Side-chain substitutions in a minibinder for a Kazal-type inhibitor

The target was a serine protease inhibitor Kazal-type 4-like protein from cartilaginous fishes (Chondrichthyes), possibly a single domain of it. Its site comprised a largely hydrophobic N-terminal helix, the extended stretch that follows, and loops nearer the C-terminus. The binder was an 86-residue minibinder that met this site with two helices.

Target sequence: MKSLPAFALVSMFLVCAVEARKYVTVIEPNCEKYREMFPACPLNFRPVCGSDGVTYDNECMLCFTNWKLKEDVVIEKLEEC

Starting binder sequence: SVEAIIKATIRAIEKAERMIKSTERQLKRLRKRYKRSLEERRKRGDKSIPRALERARRKLEKELKEDRRIKKLLIIHLTFIIKEAN

This is the structural model for those sequences.
Amino acid sequence: MKSLPAFALVSMFLVCAVEARKYVTVIEPNCEKYREMFPACPLNFRPVCGSDGVTYDNECMLCFTNWKLKEDVVIEKLEEC
Amino acid sequence: SVEAIIKATIRAIEKAERMIKSTERQLKRLRKRYKRSLEERRKRGDKSIPRALERARRKLEKELKEDRRIKKLLIIHLTFIIKEAN
Repeated sequence: MKSLPAFALVSMFLVCAVEARKYVTVIEPNCEKYREMFPACPLNFRPVCGSDGVTYDNECMLCFTNWKLKEDVVIEKLEEC
Repeated sequence: SVEAIIKATIRAIEKAERMIKSTERQLKRLRKRYKRSLEERRKRGDKSIPRALERARRKLEKELKEDRRIKKLLIIHLTFIIKEAN
């Protein structure tokens, strides 16, 4: 029992650390639906954060960049970087 | 109470395990996509590697390592709490 309060405090700290952690995701962009639109993507602002560290204005722009530059950028966040 | 702390610790371990499994599945998908991208690049005579996928892989591996470390520490402390409570 003598060390129980110390272990309990450390456990609660670790529990809080896990509770604060976010799932990290990699999302395959759905680029097929945009293929006929290139280079004319919509101008809407629905930003995505690419695996290249770049914020794209929308998924179509990410897909256009992949198509044009023959790159393999995937989505890391459905928001700005 | 000790019981409440034990239950919270178990729930945190379970969450850490779910995060680990999710990350492992994503890494498996990335490896397959990397292989496909490499094959397509070589087919067109491109000797480059898919750097954007490599960056995504490194980020996921860093998160996996941290989640595994946290889970390990939680299990160690849970074991001590249960032992001390008995």

All structures and outcomes here were computed with a model, and none was measured. Each variant was made from the reference, meaning the best design up to that point, and compared with it. Substitutions always refer to the binder.

Ala8Ile, in the first helix, left the design about as likely to bind, by the model. Alanine had only grazed target Val15, whereas isoleucine rested against it. Elsewhere, binder Lys15 gained a salt bridge to target Glu19 but lost its hydrogen bond to the Val18 backbone, and binder Ile5 left target Met12. Gains and losses may have cancelled, and the starting design remained the reference.

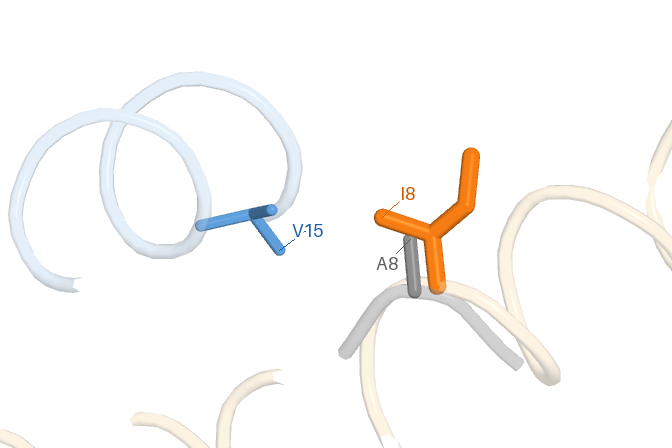
Ala8Ile beside target Val15, with the old side chain in gray, the new one in orange and target residues in blue. The close-ups each come from a single predicted structure, whose polar contacts are dashed; the discussion ignores those that don't recur across predictions.

Arg55Leu, in the second helix, made no real difference to the predicted likelihood of binding. Arginine had lain at the fringe of target Ser51, Asp52 and Gly53, and leucine merely brushed Ser51. Neither side chain seemed to contribute much, and the substitution was not kept.

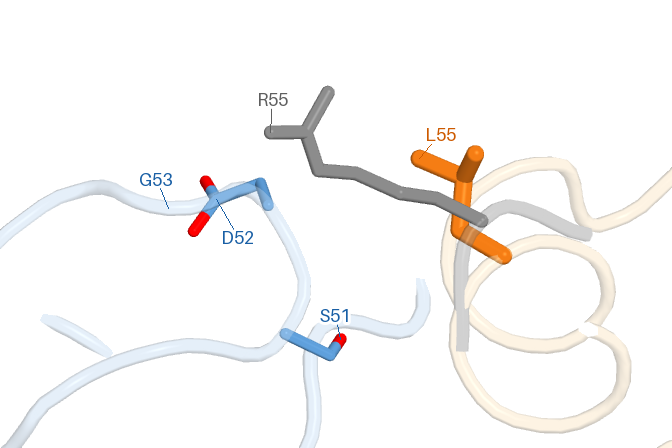
Arg55Leu with target Ser51, Asp52 and Gly53.

Ala16Trp/Gln26Phe/Arg44Asp was far less likely to bind, by the model, which could not place the variant reliably. In the reference, Ala16 had skimmed target Val18, Gln26 had hydrogen-bonded to the backbone of target Val24 and Val26 while touching Thr25, and Arg44 had leaned on target Lys70. Phenylalanine cannot form those hydrogen bonds, tryptophan needs much more room than alanine, and aspartate reverses arginine's charge. Any of these could have mattered, and all were discarded.

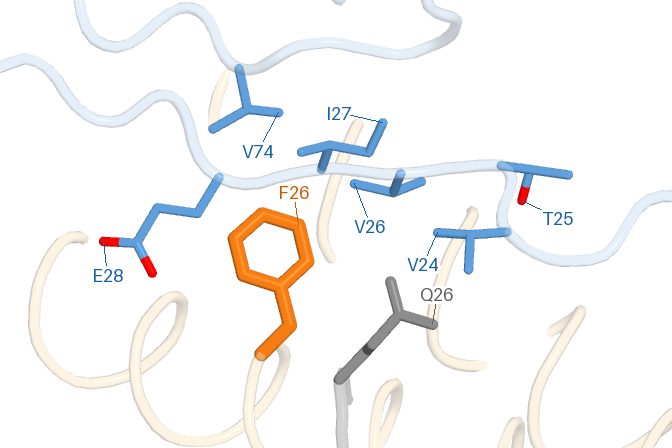
Gln26Phe with target Val24, Thr25, Val26, Ile27, Glu28 and Val74.

With Ala12Leu/Leu74Gln/Glu84Leu, the model rated binding less likely. Leu12 touched target Val15 and Val18 as alanine had, Gln74 stayed against target Leu14, and position 84 moved from target Leu4 to Phe7. Binder Lys15 lost its hydrogen bonds to the backbone of target Val18 and Glu19. Crowding at position 12 or a polar amide against Leu14 might explain the decline, but the effects could not be separated. The reference stood.

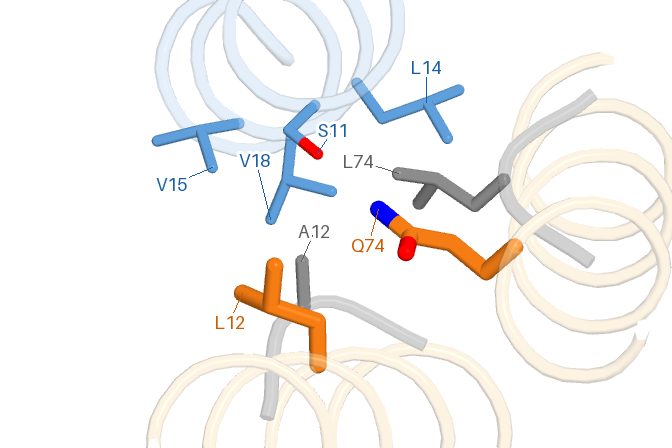
Leu74Gln and Ala12Leu with target Ser11, Leu14, Val15 and Val18.

Arg33His, in the first helix, was about as likely to bind as the reference, by the model. Arginine had formed a salt bridge with target Glu28 and touched Val74, while histidine kept only a simple contact with Glu28. The ion pair therefore appeared dispensable, as solvent-exposed ones often are. Arg33 was retained.

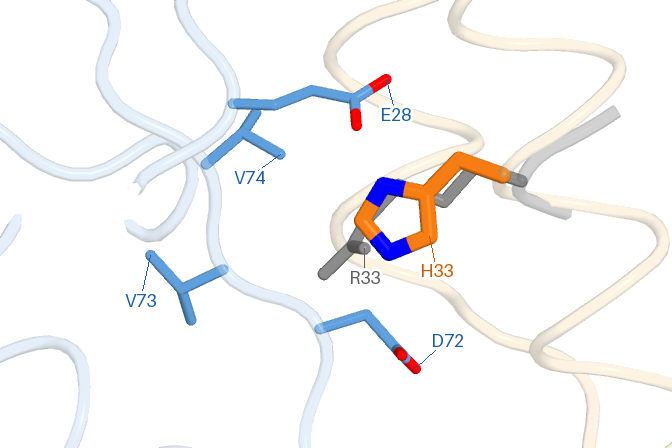
Arg33His with target Glu28, Asp72, Val73 and Val74.

Ala52His also left the modelled chance of binding essentially unchanged. Histidine preserved both the hydrogen bond from the binder's backbone to target Ser51 and the contact with Val73, and it reached target Asp52 and Glu71 as well. There seemed to be room for a larger residue in this part of the second helix, but no reward for it, so alanine stayed.

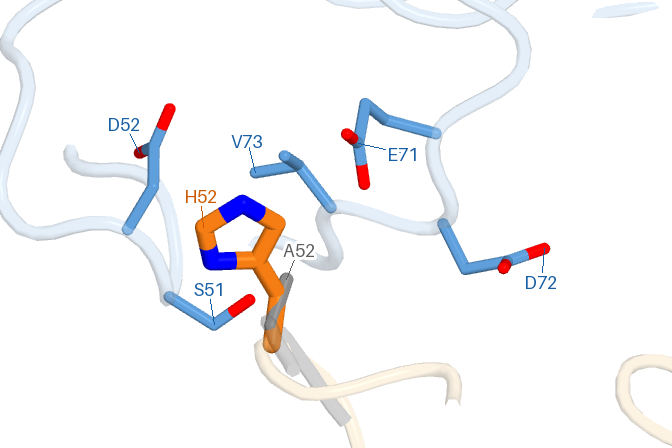
Ala52His with target Ser51, Asp52, Glu71, Asp72 and Val73.

Lys15Leu made the design less likely to bind, by the model, and was dropped. Lysine had hydrogen-bonded to the backbone of target Val18 and Glu19, where the target's helix ends. Leucine touched both residues but had no donor to offer, and contacts from binder Ala12 to target Val18 and binder Ser22 to target Tyr23 disappeared. A helix's C-terminal end exposes carbonyl oxygens, so the lysine probably served as a cap that a hydrocarbon could not replace.

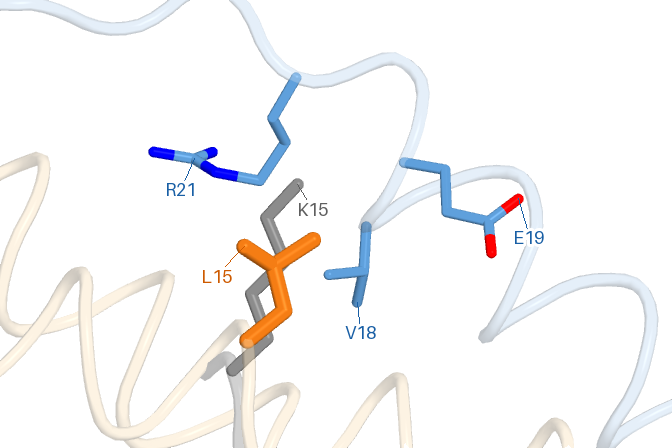
Lys15Leu with target Val18, Glu19 and Arg21.

For Phe80Leu, near the end of the second helix, the model judged binding more likely. Both side chains lay against target Phe7, and the only added contact was between binder Glu84 and target Met1. The smaller leucine may have let the binder settle closer to the target's N-terminus, although the contacts gave little direct evidence. This variant became the reference.

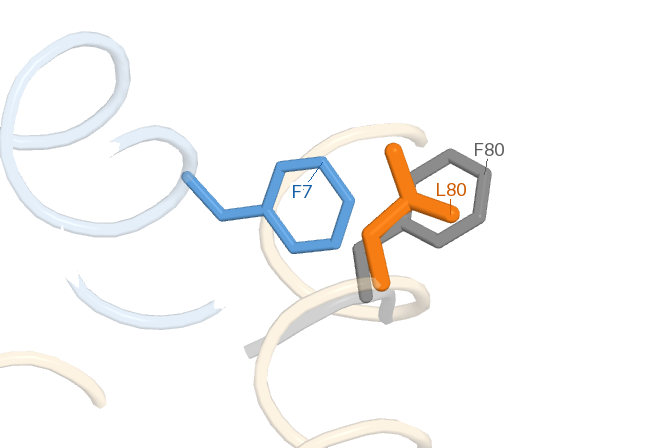
Phe80Leu with target Phe7.

Lys59Leu, in the second helix, was neither more nor less likely to bind, by the model. Lysine had touched target Val24 and formed a salt bridge with Glu76. Leucine touched both without the charge pairing, while binder Leu60 lost contact with Val24. This salt bridge also seemed expendable, and the reference did not change.

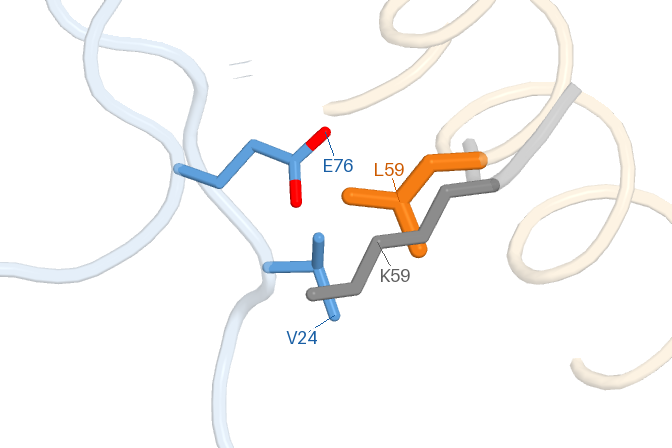
Lys59Leu with target Val24 and Glu76.

Leu30Ile, in the first helix, kept the predicted likelihood of binding about level. Isoleucine made fuller contact with target Val26 than leucine had, and binder Arg29 gained a hydrogen bond to that residue's backbone, while binder Arg33 left target Val74. The rearrangement brought no evident net benefit and was not carried forward.

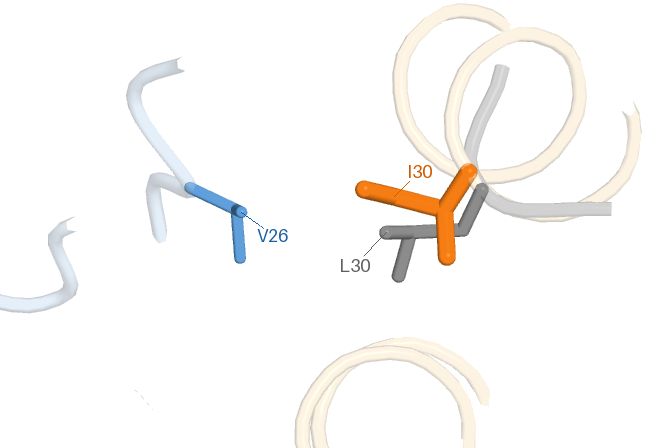
Leu30Ile with target Val26.

Lys59Leu/Arg69Ile/His77Asn was more likely to bind, by the model, and became the reference. His77 had touched target Val10, whereas Asn77 also reached Phe7 and Ser11 and hydrogen-bonded to the Phe7 backbone. Leu59 again lay against target Val24 and Glu76, and position 69 had no persistent target contact before or after. Binder Ala56 newly met target Val26, and binder Glu66 formed a salt bridge with target Arg21. Since Lys59Leu had been neutral alone, a better fit of the compact asparagine was a plausible explanation, but an indirect effect of Ile69 or of the combination could not be excluded.

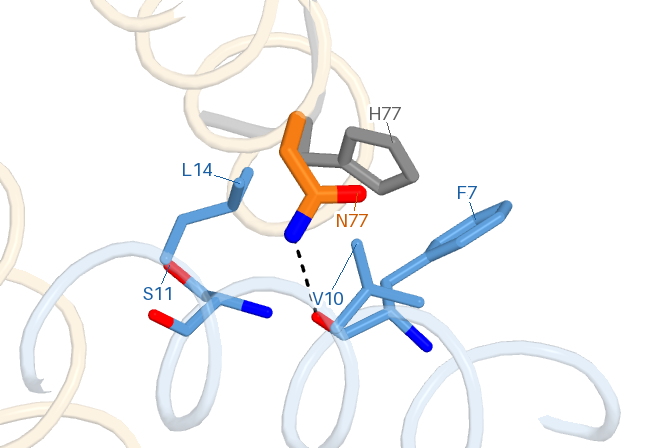
His77Asn with target Phe7, Val10, Ser11 and Leu14.

Asp67Leu, in the second helix, raised the likelihood of binding in the model and was carried forward. Aspartate had formed a salt bridge with target Arg21, which leucine scarcely reached, and binder Thr9, Ile70 and Leu73 also lost target contacts. These changes did not explain the gain. Binder Glu63 and Glu66 still paired with Arg21, so the aspartate may have been redundant, and leucine's greater preference for helices may have steadied the binder.

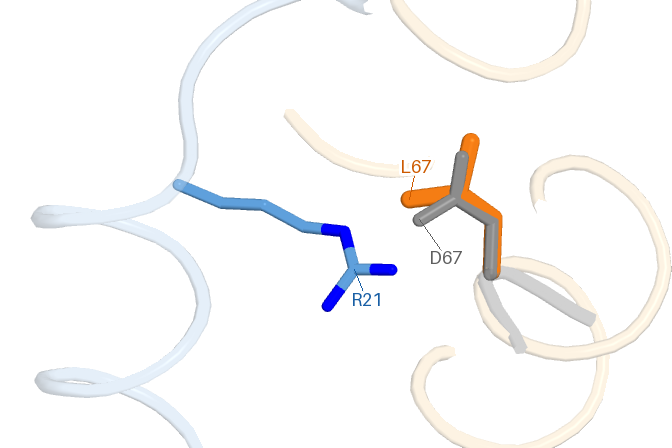
Asp67Leu with target Arg21.

The model found Ala12Leu/Gln26Asp/Ala52Glu far less likely to bind, and it was set aside. Leu12 added target Glu19 to its contacts with Val15 and Val18, while binder Ile5 lost target Ala8 and Met12. Asp26, shorter than glutamine and lacking its amide donor, kept a hydrogen bond to the target Val26 backbone but lost the one to Val24. Glu52 still touched target Val73 but put a negative charge near Glu71. Repulsion, weaker backbone pairing and crowding were all possible causes, and none was tested alone.

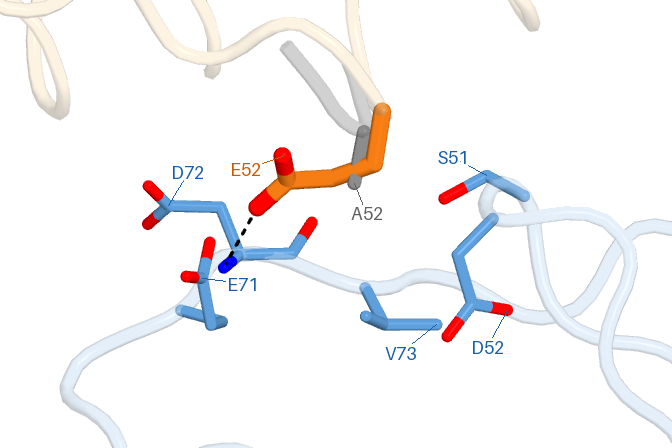
Ala52Glu with target Ser51, Asp52, Glu71, Asp72 and Val73.

Leu74Phe, in the second helix, was less likely to bind, by the model. Leucine had rested against target Leu14, and the ring extended to Val15 and Val18 as well. Meanwhile binder Ala12 lost target Val18 and binder Ile5 lost target Met12. Despite some new contacts elsewhere, the extra bulk may have displaced the target's helix from the binder's first helix. Leucine was kept.

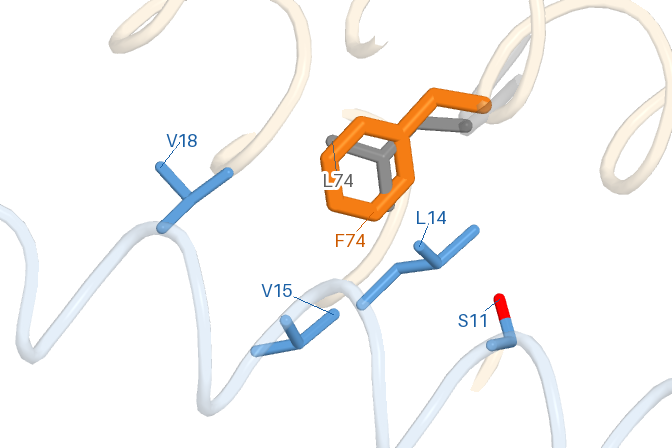
Leu74Phe with target Ser11, Leu14, Val15 and Val18.

Leu60Glu, also in the second helix, left the design far less likely to bind, by the model. Leucine had made a nonpolar contact with target Val26. Glutamate kept contact and added hydrogen bonds to target Thr25 and the Val26 backbone, but binder Gln26 lost its bond to target Val24 and binder Lys15 lost its hold on the helix end. The new bonds probably could not repay the cost of burying a carboxylate beside valine and disturbing the existing ones. The substitution was rejected.

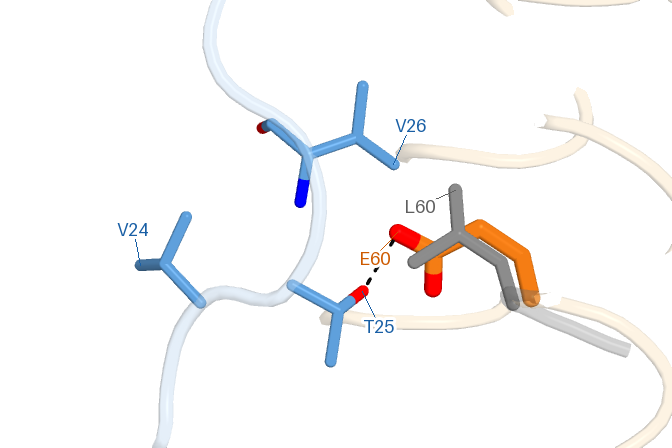
Leu60Glu with target Val24, Thr25 and Val26.

With Met19Ile, in the first helix, predicted binding became less likely. Methionine had spanned target Arg21 and Tyr23, whereas isoleucine reached only Tyr23. Binder Glu63 gained contacts with target Tyr23 and Val24, but binder Ser22 left Tyr23 and binder Lys15 again lost its backbone hydrogen bonds. A long, flexible side chain seemed to suit this spot better than a short, branched one, and Met19 stayed.

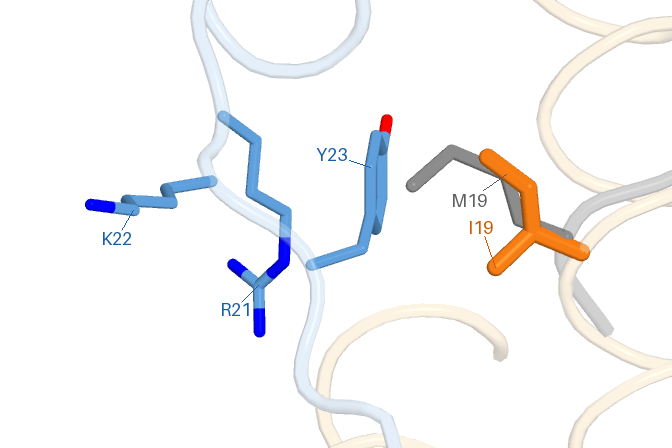
Met19Ile with target Arg21, Lys22 and Tyr23.

The best design overall carried Lys59Leu/Asp67Leu/Arg69Ile/His77Asn/Phe80Leu. By the model, it was far more likely to bind than the starting design, and its interface was predicted with confidence.

Final binder sequence: SVEAIIKATIRAIEKAERMIKSTERQLKRLRKRYKRSLEERRKRGDKSIPRALERARRLLEKELKELRIIKKLLIINLTLIIKEAN

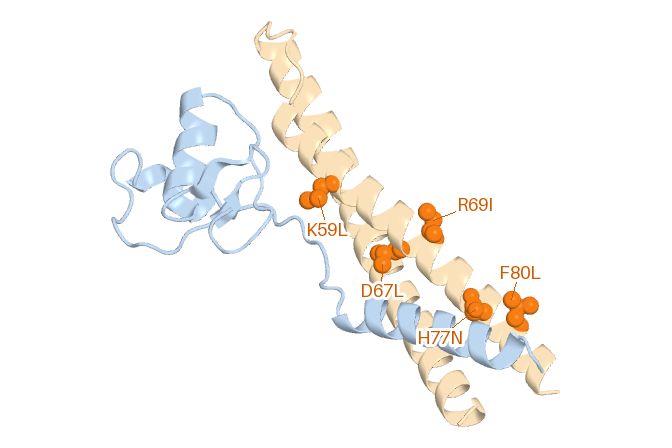
The whole final complex, with the target in pale blue, the binder in pale orange and the side chains that differ from the start as orange spheres.

Along the target's N-terminal helix, the predictions favored mostly nonpolar side chains of modest size: binder Leu80 and Ile81 against target Phe7, Leu74 against Leu14, and Ile5 and Ala12 against the face running from Ala8 to Val18. Leucine did better than phenylalanine at both 74 and 80. Asn77, beside target Val10, was favored only as part of a combination.

From the end of that helix into the extended stretch, the predictions favored hydrogen-bond donors for the target's backbone, with hydrophobic support around them. Binder Lys15 capped target Val18 and Glu19, Met19 spanned Arg21 and Tyr23, and Leu60 covered Val26. Gln26 paired with the backbone of target Val24 and Val26, though it was replaced only in combinations. Binder Glu63 and Glu66 supplied the charge for target Arg21, leaving position 67 better as leucine, while the salt bridges to target Glu28 and Glu76 could each be given up at no evident cost. The predictions argued against removing the lysine cap, putting a short, branched residue at 19, adding aromatic bulk at 74 and burying an acid at 60, and more tentatively against enlarging Ala12 or placing a negative charge near target Glu71.